# Mutational analysis of an antibody Fv against an X8 domain-containing protein

The target was an X8 domain-containing protein from *Rhynchospora*, represented by this sequence: MAYCNISFVIVLVSFLSGGTTRLINGESVQKTWCVAKPNVSETTLMNNIEFGCSKVNCSPIDQGGSCYEPDNYVAQASVVMNLYYQAAGGGSWDCDFGGTGLITTTDPSYGTCHYV

The starting Fv, numbered sequentially along each chain, was: VH: EVQLLESGGGLVQPGGSLRLSCAASGFNFRRLSMSWVRQAPGKGLEWVSSISQDSSLIYYADSVKGRFTISRDNSKNTLYLQMNSLRAEDTAVYYCARLDIEVRGGRYGIQVWGQGTTVTVSS VL: QAVLTQPASLSASPGASASLTCTLRSGISVGGESIYWYQQKPGSPPQYLLRYYSDSDKQQGSGVPSRFSGSKDASANAGILLISGLQSEDEADYYCMIDLNGRLVFGGGTKLTVL

In silico complex, binder last:
Amino acid sequence: MAYCNISFVIVLVSFLSGGTTRLINGESVQKTWCVAKPNVSETTLMNNIEFGCSKVNCSPIDQGGSCYEPDNYVAQASVVMNLYYQAAGGGSWDCDFGGTGLITTTDPSYGTCHYV
Amino acid sequence: EVQLLESGGGLVQPGGSLRLSCAASGFNFRRLSMSWVRQAPGKGLEWVSSISQDSSLIYYADSVKGRFTISRDNSKNTLYLQMNSLRAEDTAVYYCARLDIEVRGGRYGIQVWGQGTTVTVSS
Amino acid sequence: QAVLTQPASLSASPGASASLTCTLRSGISVGGESIYWYQQKPGSPPQYLLRYYSDSDKQQGSGVPSRFSGSKDASANAGILLISGLQSEDEADYYCMIDLNGRLVFGGGTKLTVL
């Protein structure tokens, strides 16, 4: 049940958000985010969370954080993967996560959870 | 800054018990696996034990299995090592270590070490 | 037999290079392992230097100079730590480590002397 909900939410946000633009060195570039691909195993999602939390402050997915809900591995892994991706500079390699990351131009934010 | 601060070392007689603590700060402790590593005087590094973030996976070196118990309290950001039936060969500096997982293959390494706490087992 | 074997000592001159080996026991292929390297100076905890799995899957520790690098010698079944441009501060004990299915295994360590 949670996997279906998360997958649909990510897809719907991707279609509805369109895309955003940011400036790098005064030039306009397409804003991108990193989220988990569909059908990533729970074990891999847990490993991605552990990896990300070793590199960035992942308090947003802890209890009381703005991205704690929904409390499932797909949603939480996506938040942490994006935190790492943005902190590393947003290069395509920073979203690889052993082939489990998906770059999106649609803002994946949901509810109180605002992706950086 | 990430910090690991061990405590609880001291002098104890053979057969005695001691409990080590490691206070963690600067990272989401409950999300990371942790380990104890020791080093006897003038000797090399010896892995002692590791524990997963939710304590569901626990590993011990053969030399301590049945005598030592690793545990963690995620609400206190603290790792523990209960050491029972201590022997002279357990004399060492004990390091708290944070395990860092590789994104490919799920292998762990140690990138953050504590300062160490000294355990001396002597009559 | 020991899982990881390191020579007990190695000496090299300032400005030269030192090649520290970490040989894996028969039955464990170096090609399938990430080799972690640590430096330890007297009275201090170990410090993480780097990890090497392959040229495309490696990591340098924070603040570790680029003159420290990792590689593998498949014919010798060994991980290699190369220290180029040796400085007196590189005099230390060096340990390799691998993760064998949740059990961490260290080599015996190599004392590097810079003469």
């Amino acid at each position: 049940m949670a996997y279906c909900n998360i997958s649909f939410v990510i897809v719907l946000v991707s279609f509805l958000s369109g895309g955003t633009t940011r400036l790098i060195n005064g030039e306009s570039v397409q804003k991108t985010w990193c989220v988990a691909k569909p059908n990533v195993s729970e074990t891999t999602l847990m490993n991605n969370i552990e990896f990300g939390c070793s590199k960035v402050n992942c308090s947003p997915i802890d209890q009381g954080g703005s991205c704690y809900e929904p409390d499932n591995y797909v949603a939480q892994a996506s938040v942490v993967m994006n935190l790492y991706y943005q902190a590393a500079g947003g290069g395509s390699w920073d979203c690889d996560f052993g082939g489990t990351g998906l770059i999106t131009t649609t803002d994946p934010s949901y509810g109180t959870c605002h992706y950086v | 800054e990430v910090q690991l601060l061990e405590s609880g070392g001291g002098l104890v007689q053979p057969g005695g018990s001691l409990r080590l603590s490691c206070a963690a700060s600067g990272f989401n402790f409950r999300r990371l696996s942790m380990s104890w590593v020791r080093q006897a005087p003038g000797k090399g590094l010896e892995w002692v034990s590791s524990i997963s973030q939710d304590s569901s996976l626990i590993y011990y070196a053969d030399s301590v299995k049945g005598r030592f118990t690793i545990s963690r309290d995620n609400s206190k950001n603290t790792l523990y090592l209960q050491m029972n039936s201590l022997r002279a060969e357990d004399t060492a500096v004990y390091y708290c270590a944070r395990l860092d997982i590789e994104v490919r293959g799920g292998r762990y390494g140690i990138q953050v070490w504590g300062q160490g706490t000294t355990v001396t087992v002597s009559s | 037999q020991a899982v990881l074997t390191q020579p007990a000592s190695l000496s090299a001159s300032p400005g030269a290079s030192a090649s520290l080996t970490c040989t894996l026991r028969s039955g464990i292929s170096v090609g399938g392992e990430s080799i972690y390297w640590y430096q330890q100076k007297p009275g201090s905890p170990p410090q993480y230097l780097l990890r090497y799995y392959s040229d495309s899957d490696k990591q340098q520790g924070s603040g570790v100079p680029s003159r420290f690098s990792g590689s593998k010698d498949a014919s010798a079944n060994a991980g290699i730590l190369l220290i180029s441009g040796l400085q007196s501060e590189d005099e230390a004990d060096y340990y390799c480590m691998i993760d064998l299915n949740g059990r961490l295994v260290f080599g015996g360590g190599t004392k590097l002397t810079v003469l």

All structures and binding effects described here were computed, and none was measured.

## 1. VH R31→Y

The CDR-H1 mutation VH R31→Y was predicted to improve binding. The arginine had rested against target C53 and I61, hydrogen-bonded to the I61 backbone and formed a salt bridge with D62. Tyrosine gave up only the salt bridge and extended its packing to target I49 and D62, while VH N28 gained hydrogen bonds to target S59. Broader coverage of this partly nonpolar patch probably outweighed the lost charge pair. The variant became the baseline.

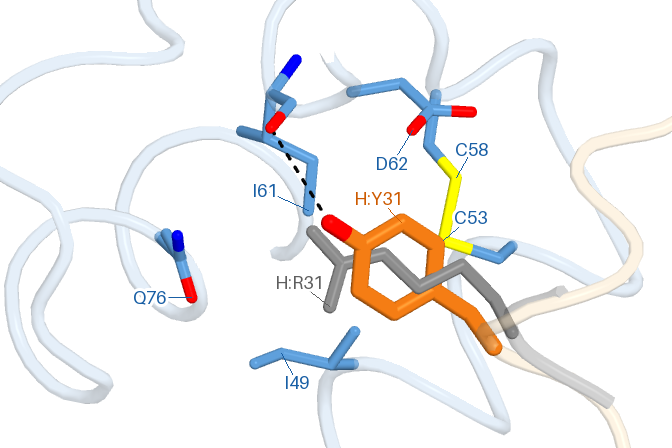
VH R31→Y, with the old side chain in gray, the new one in orange, and target I49, C53, C58, I61, D62 and Q76 in blue. Throughout, dashed lines are the polar contacts of just the one model drawn; only those that persist from model to model count as bonds in the text.

## 2. VH V103→I

VH V103→I, in CDR-H3, was superior to the baseline by the score and was retained. Valine had touched target F51 and F97, whereas isoleucine touched F51 alone. A larger aliphatic group may fit better against that aromatic ring, but the contacts themselves did not explain the gain.

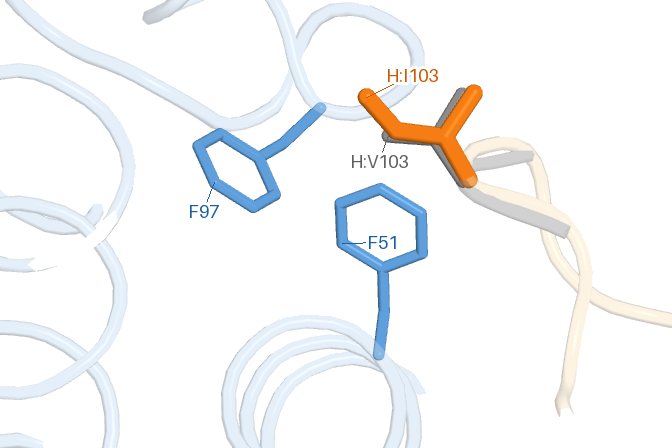
VH V103→I beside target F51 and F97.

## 3. VH I101→L

The variant carrying VH I101→L was inferior by the score. In CDR-H3, isoleucine had lain across N47, E50 and F51 of a target helix, and leucine no longer reached F51. VH D100 gained contact with target S54, but VH N28 lost its bond to the target S59 side chain and VH R30 its packing against target D62. Since leucine and isoleucine are isomers, the position of the branch appeared to matter. Isoleucine was kept.

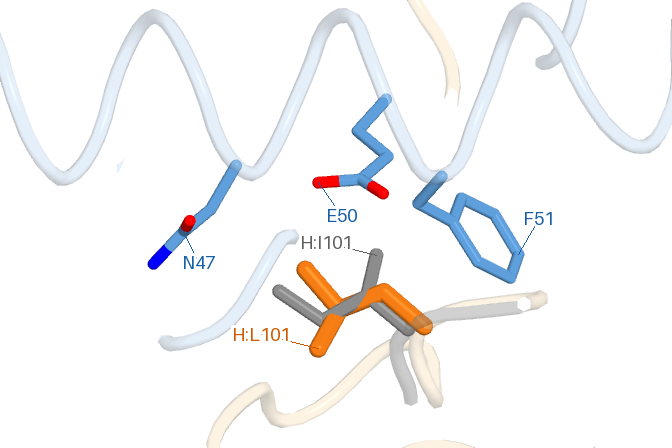
VH I101→L with target N47, E50 and F51.

## 4. VH R98→N

VH R98→N was predicted to impair binding severely. This CDR-H3 arginine had leaned against target S54, while the shorter asparagine found no lasting contact. The Fv shifted on the target: VH D100 acquired a salt bridge to target K55, but VH N28 lost its hydrogen bonds to target S59 and D62. The long arginine may therefore have helped hold an orientation that suited CDR-H1. The baseline was unchanged.

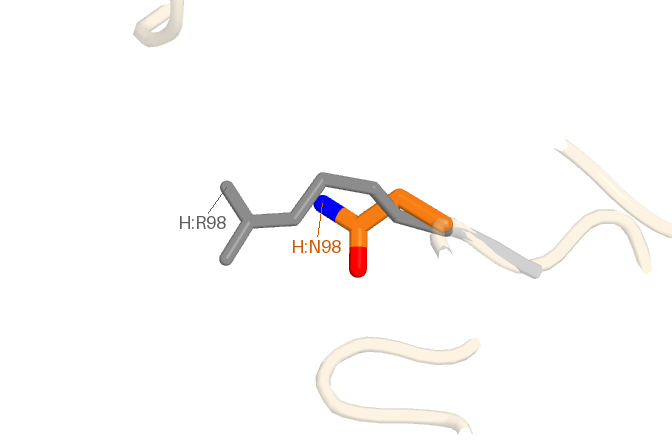
VH R98→N, with the earlier binder superimposed on the new pose and no target residue near enough to draw.

## 5. VH N28→Y/D54→I

The pair VH N28→Y/D54→I was far inferior by the score. In CDR-H1, asparagine had hydrogen-bonded to the backbone of target C58 and S59 and to the side chains of S59 and D62. Tyrosine exchanged this network for a hydrogen bond and packing with target N57. In CDR-H2, isoleucine settled against target M46, which the aspartate had only grazed.

VH R30 and Y31 also stopped packing against target D62, and VH L32 traded target C53 for E50. Loss of the asparagine network was a plausible cause, although neither mutation was tested alone. Both were discarded.

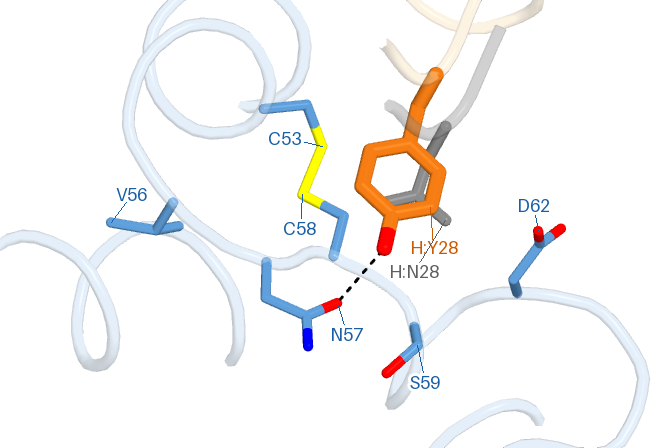
VH N28→Y among target C53, V56, N57, C58, S59 and D62.

## 6. VH Y108→H

VH Y108→H left predicted binding essentially unchanged. At this CDR-H3 position, histidine both lay against target E50 and hydrogen-bonded to it, just as tyrosine had. Either polar ring apparently served the carboxylate about equally well, and the baseline kept its tyrosine.

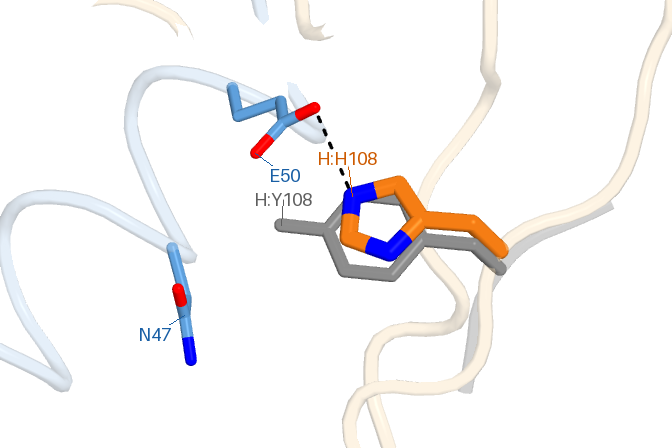
VH Y108→H near target N47 and E50.

## 7. VH N28→I/D100→T

Together, VH N28→I/D100→T were predicted to impair binding greatly. Isoleucine touched target C58 and D62, but its hydrocarbon side chain could not reproduce the asparagine's hydrogen bonds. In CDR-H3, threonine bonded to target S54, which the aspartate had scarcely reached. VH Q53 gained a hydrogen bond to target E50, while VH R30 and Y31 lost packing against target D62. The new bonds seemingly could not offset the losses in CDR-H1, though a cost from threonine could not be excluded. The pair was not retained.

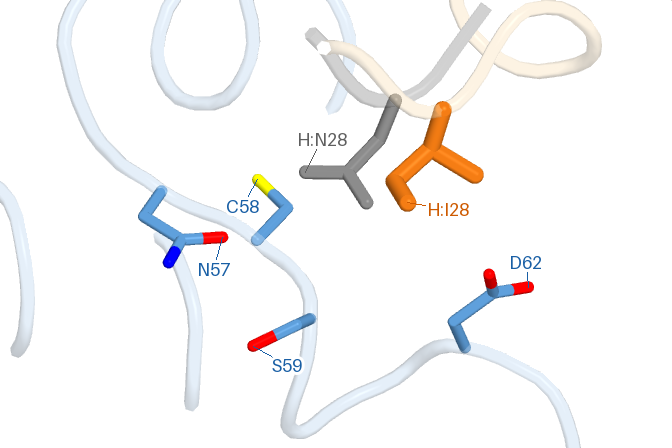
VH N28→I with target N57, C58, S59 and D62.

## 8. VH R30→Y

By the score, VH R30→Y was far inferior to the baseline. The CDR-H1 arginine had lain against target D62 and formed a salt bridge with it. The variant could not be placed reliably on the target, so the tyrosine's contacts were unknown. One possible explanation was that, with VH position 31 already neutral, the mutation removed the remaining positive partner of target D62. Arginine stayed.

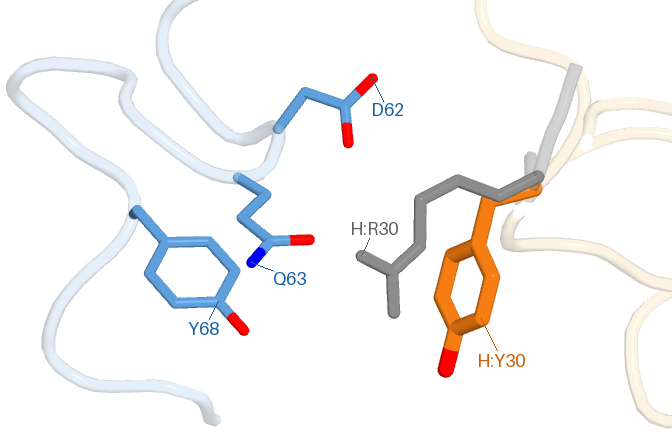
VH R30→Y, overlaid on the earlier design's pose, with target D62, Q63 and Y68.

## 9. VH N28→L/S33→E

VH N28→L/S33→E, both in CDR-H1, were predicted to impair binding sharply. Leucine rested on target C58, S59 and D62 without the asparagine's hydrogen bonds. Serine had bonded to target E50 through both backbone and side chain, whereas glutamate brought a second negative charge close to it. VH Q53 gained a bond to target E50, and VH R30 lost packing against target D62. Lost hydrogen bonds and charge repulsion could each have contributed, in unknown proportions. Neither mutation was carried forward.

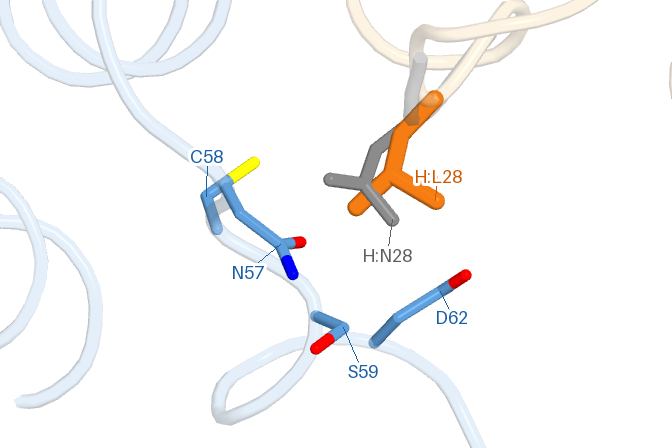
VH N28→L beside target N57, C58, S59 and D62.

## 10. VH Y108→R/VL G102→Y

The combination VH Y108→R/VL G102→Y was superior by the score. Where tyrosine had offered target E50 packing and a hydrogen bond, arginine formed a salt bridge and also bonded to target N47. Around target S54, VH R98 regained a hydrogen bond to the backbone and VH D100 packed more closely.

VL position 102, in CDR-L3, made no persistent target contact as either glycine or tyrosine. The new charge pair offered a plausible explanation, but an indirect effect of the VL mutation could not be separated from it. Both entered the baseline.

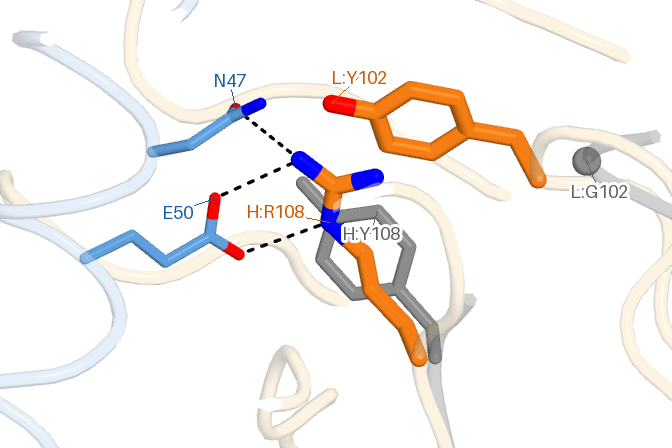
VH Y108→R/VL G102→Y with target N47 and E50.

## 11. VH I101→K

VH I101→K was predicted to impair binding by a wide margin and was dropped. Isoleucine had covered target N47, E50 and F51, but the lysine variant yielded no dependable arrangement from which to read contacts. Although lysine could in principle pair with target E50, this result and the earlier one for leucine suggested that the site preferred a compact, β-branched hydrophobic group.

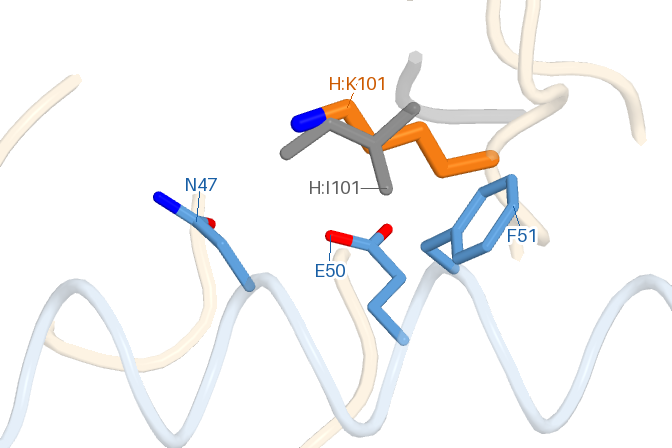
VH I101→K near target N47, E50 and F51.

## 12. VL N101→D

With VL N101→D, the design was about level with the baseline by the score. Neither residue engaged the target consistently from this CDR-L3 position, which probably explained why the added negative charge mattered little. Asparagine remained.

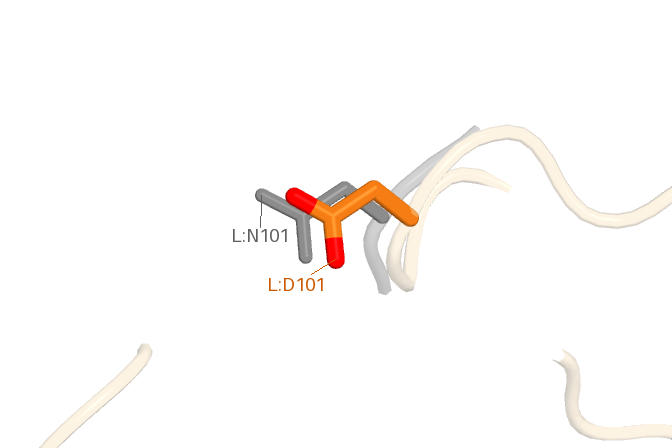
VL N101→D, with no target residue close enough to be shown.

## 13. VH D100→E

VH D100→E had no appreciable effect on predicted binding. Glutamate preserved the aspartate's contact with target S54 and, being one methylene longer, reached target K55 to form a salt bridge. The cost of desolvating and ordering two flexible charged side chains may have cancelled the benefit. The mutation was not adopted.

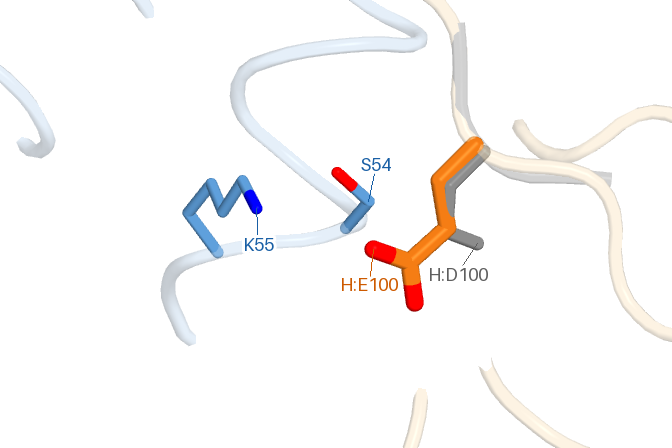
VH D100→E with target S54 and K55.

## 14. VH Q53→R/I101→L

The variant VH Q53→R/I101→L was markedly inferior by the score. In CDR-H2, glutamine had only brushed target M46 and E50, and arginine packed against M46. Leucine again lost the isoleucine's contact with target F51.

VH N28 no longer bonded to target S59, VH Y31 exchanged its bond to the target I61 backbone for one to D62, and VH L32 gained contact with target E50. Leucine alone had been unfavorable on an earlier baseline, so it probably contributed, while arginine may have deepened the loss. Neither was kept.

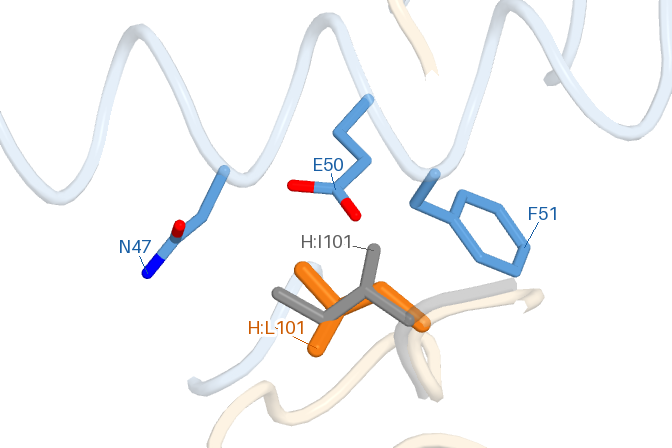
VH I101→L in the double variant, with target N47, E50 and F51.

## Final design and target preferences

The best design overall had this sequence: VH: EVQLLESGGGLVQPGGSLRLSCAASGFNFRYLSMSWVRQAPGKGLEWVSSISQDSSLIYYADSVKGRFTISRDNSKNTLYLQMNSLRAEDTAVYYCARLDIEIRGGRRGIQVWGQGTTVTVSS VL: QAVLTQPASLSASPGASASLTCTLRSGISVGGESIYWYQQKPGSPPQYLLRYYSDSDKQQGSGVPSRFSGSKDASANAGILLISGLQSEDEADYYCMIDLNYRLVFGGGTKLTVL

It combined VH R31→Y/V103→I/Y108→R with VL G102→Y. It was far superior to the starting Fv by the score, and its interface was modelled with confidence.

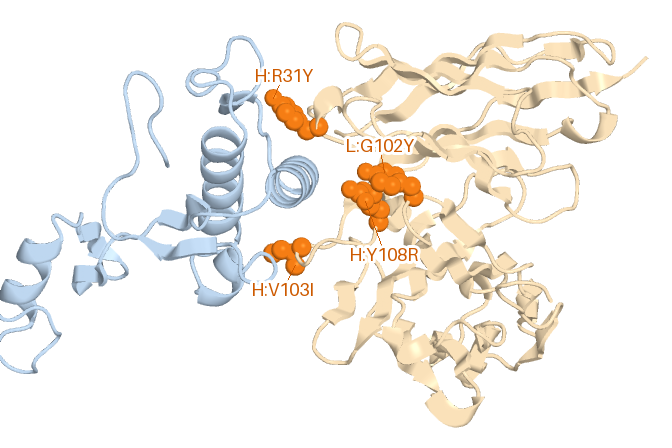
The final complex, with the target in pale blue, the Fv in pale orange and the side chains that differ from the start as orange spheres.

The predictions favored an interface carried by CDR-H1 and CDR-H3. Around target C58 to D62, they favored a small hydrogen-bonding amide at VH 28, a positive partner for D62 at VH 30, and an aromatic ring at VH 31 that also covered target I49 and C53.

Along the target helix, the preferred design met E50 with a small hydrogen-bond donor at VH 33 and arginine at VH 108, the latter tested only alongside VL G102→Y. Target S54 lay against VH L32, the long VH R98 and VH position 100, where either acidic residue served. Isoleucine was favored at VH 101 and 103, both against target F51; in the final model, VH I103 also reached target Y84 and F97, and VH R104 touched target G98.

The predictions disfavored tyrosine at VH 30, asparagine at VH 98, and leucine or lysine at VH 101. On the evidence of paired mutations only, they also argued against aliphatic or aromatic residues at VH 28 and an acid at VH 33. Overall, they favored preserving the CDR-H1 hydrogen bonds and the close fit against target F51 over adding contacts with target M46 or K55.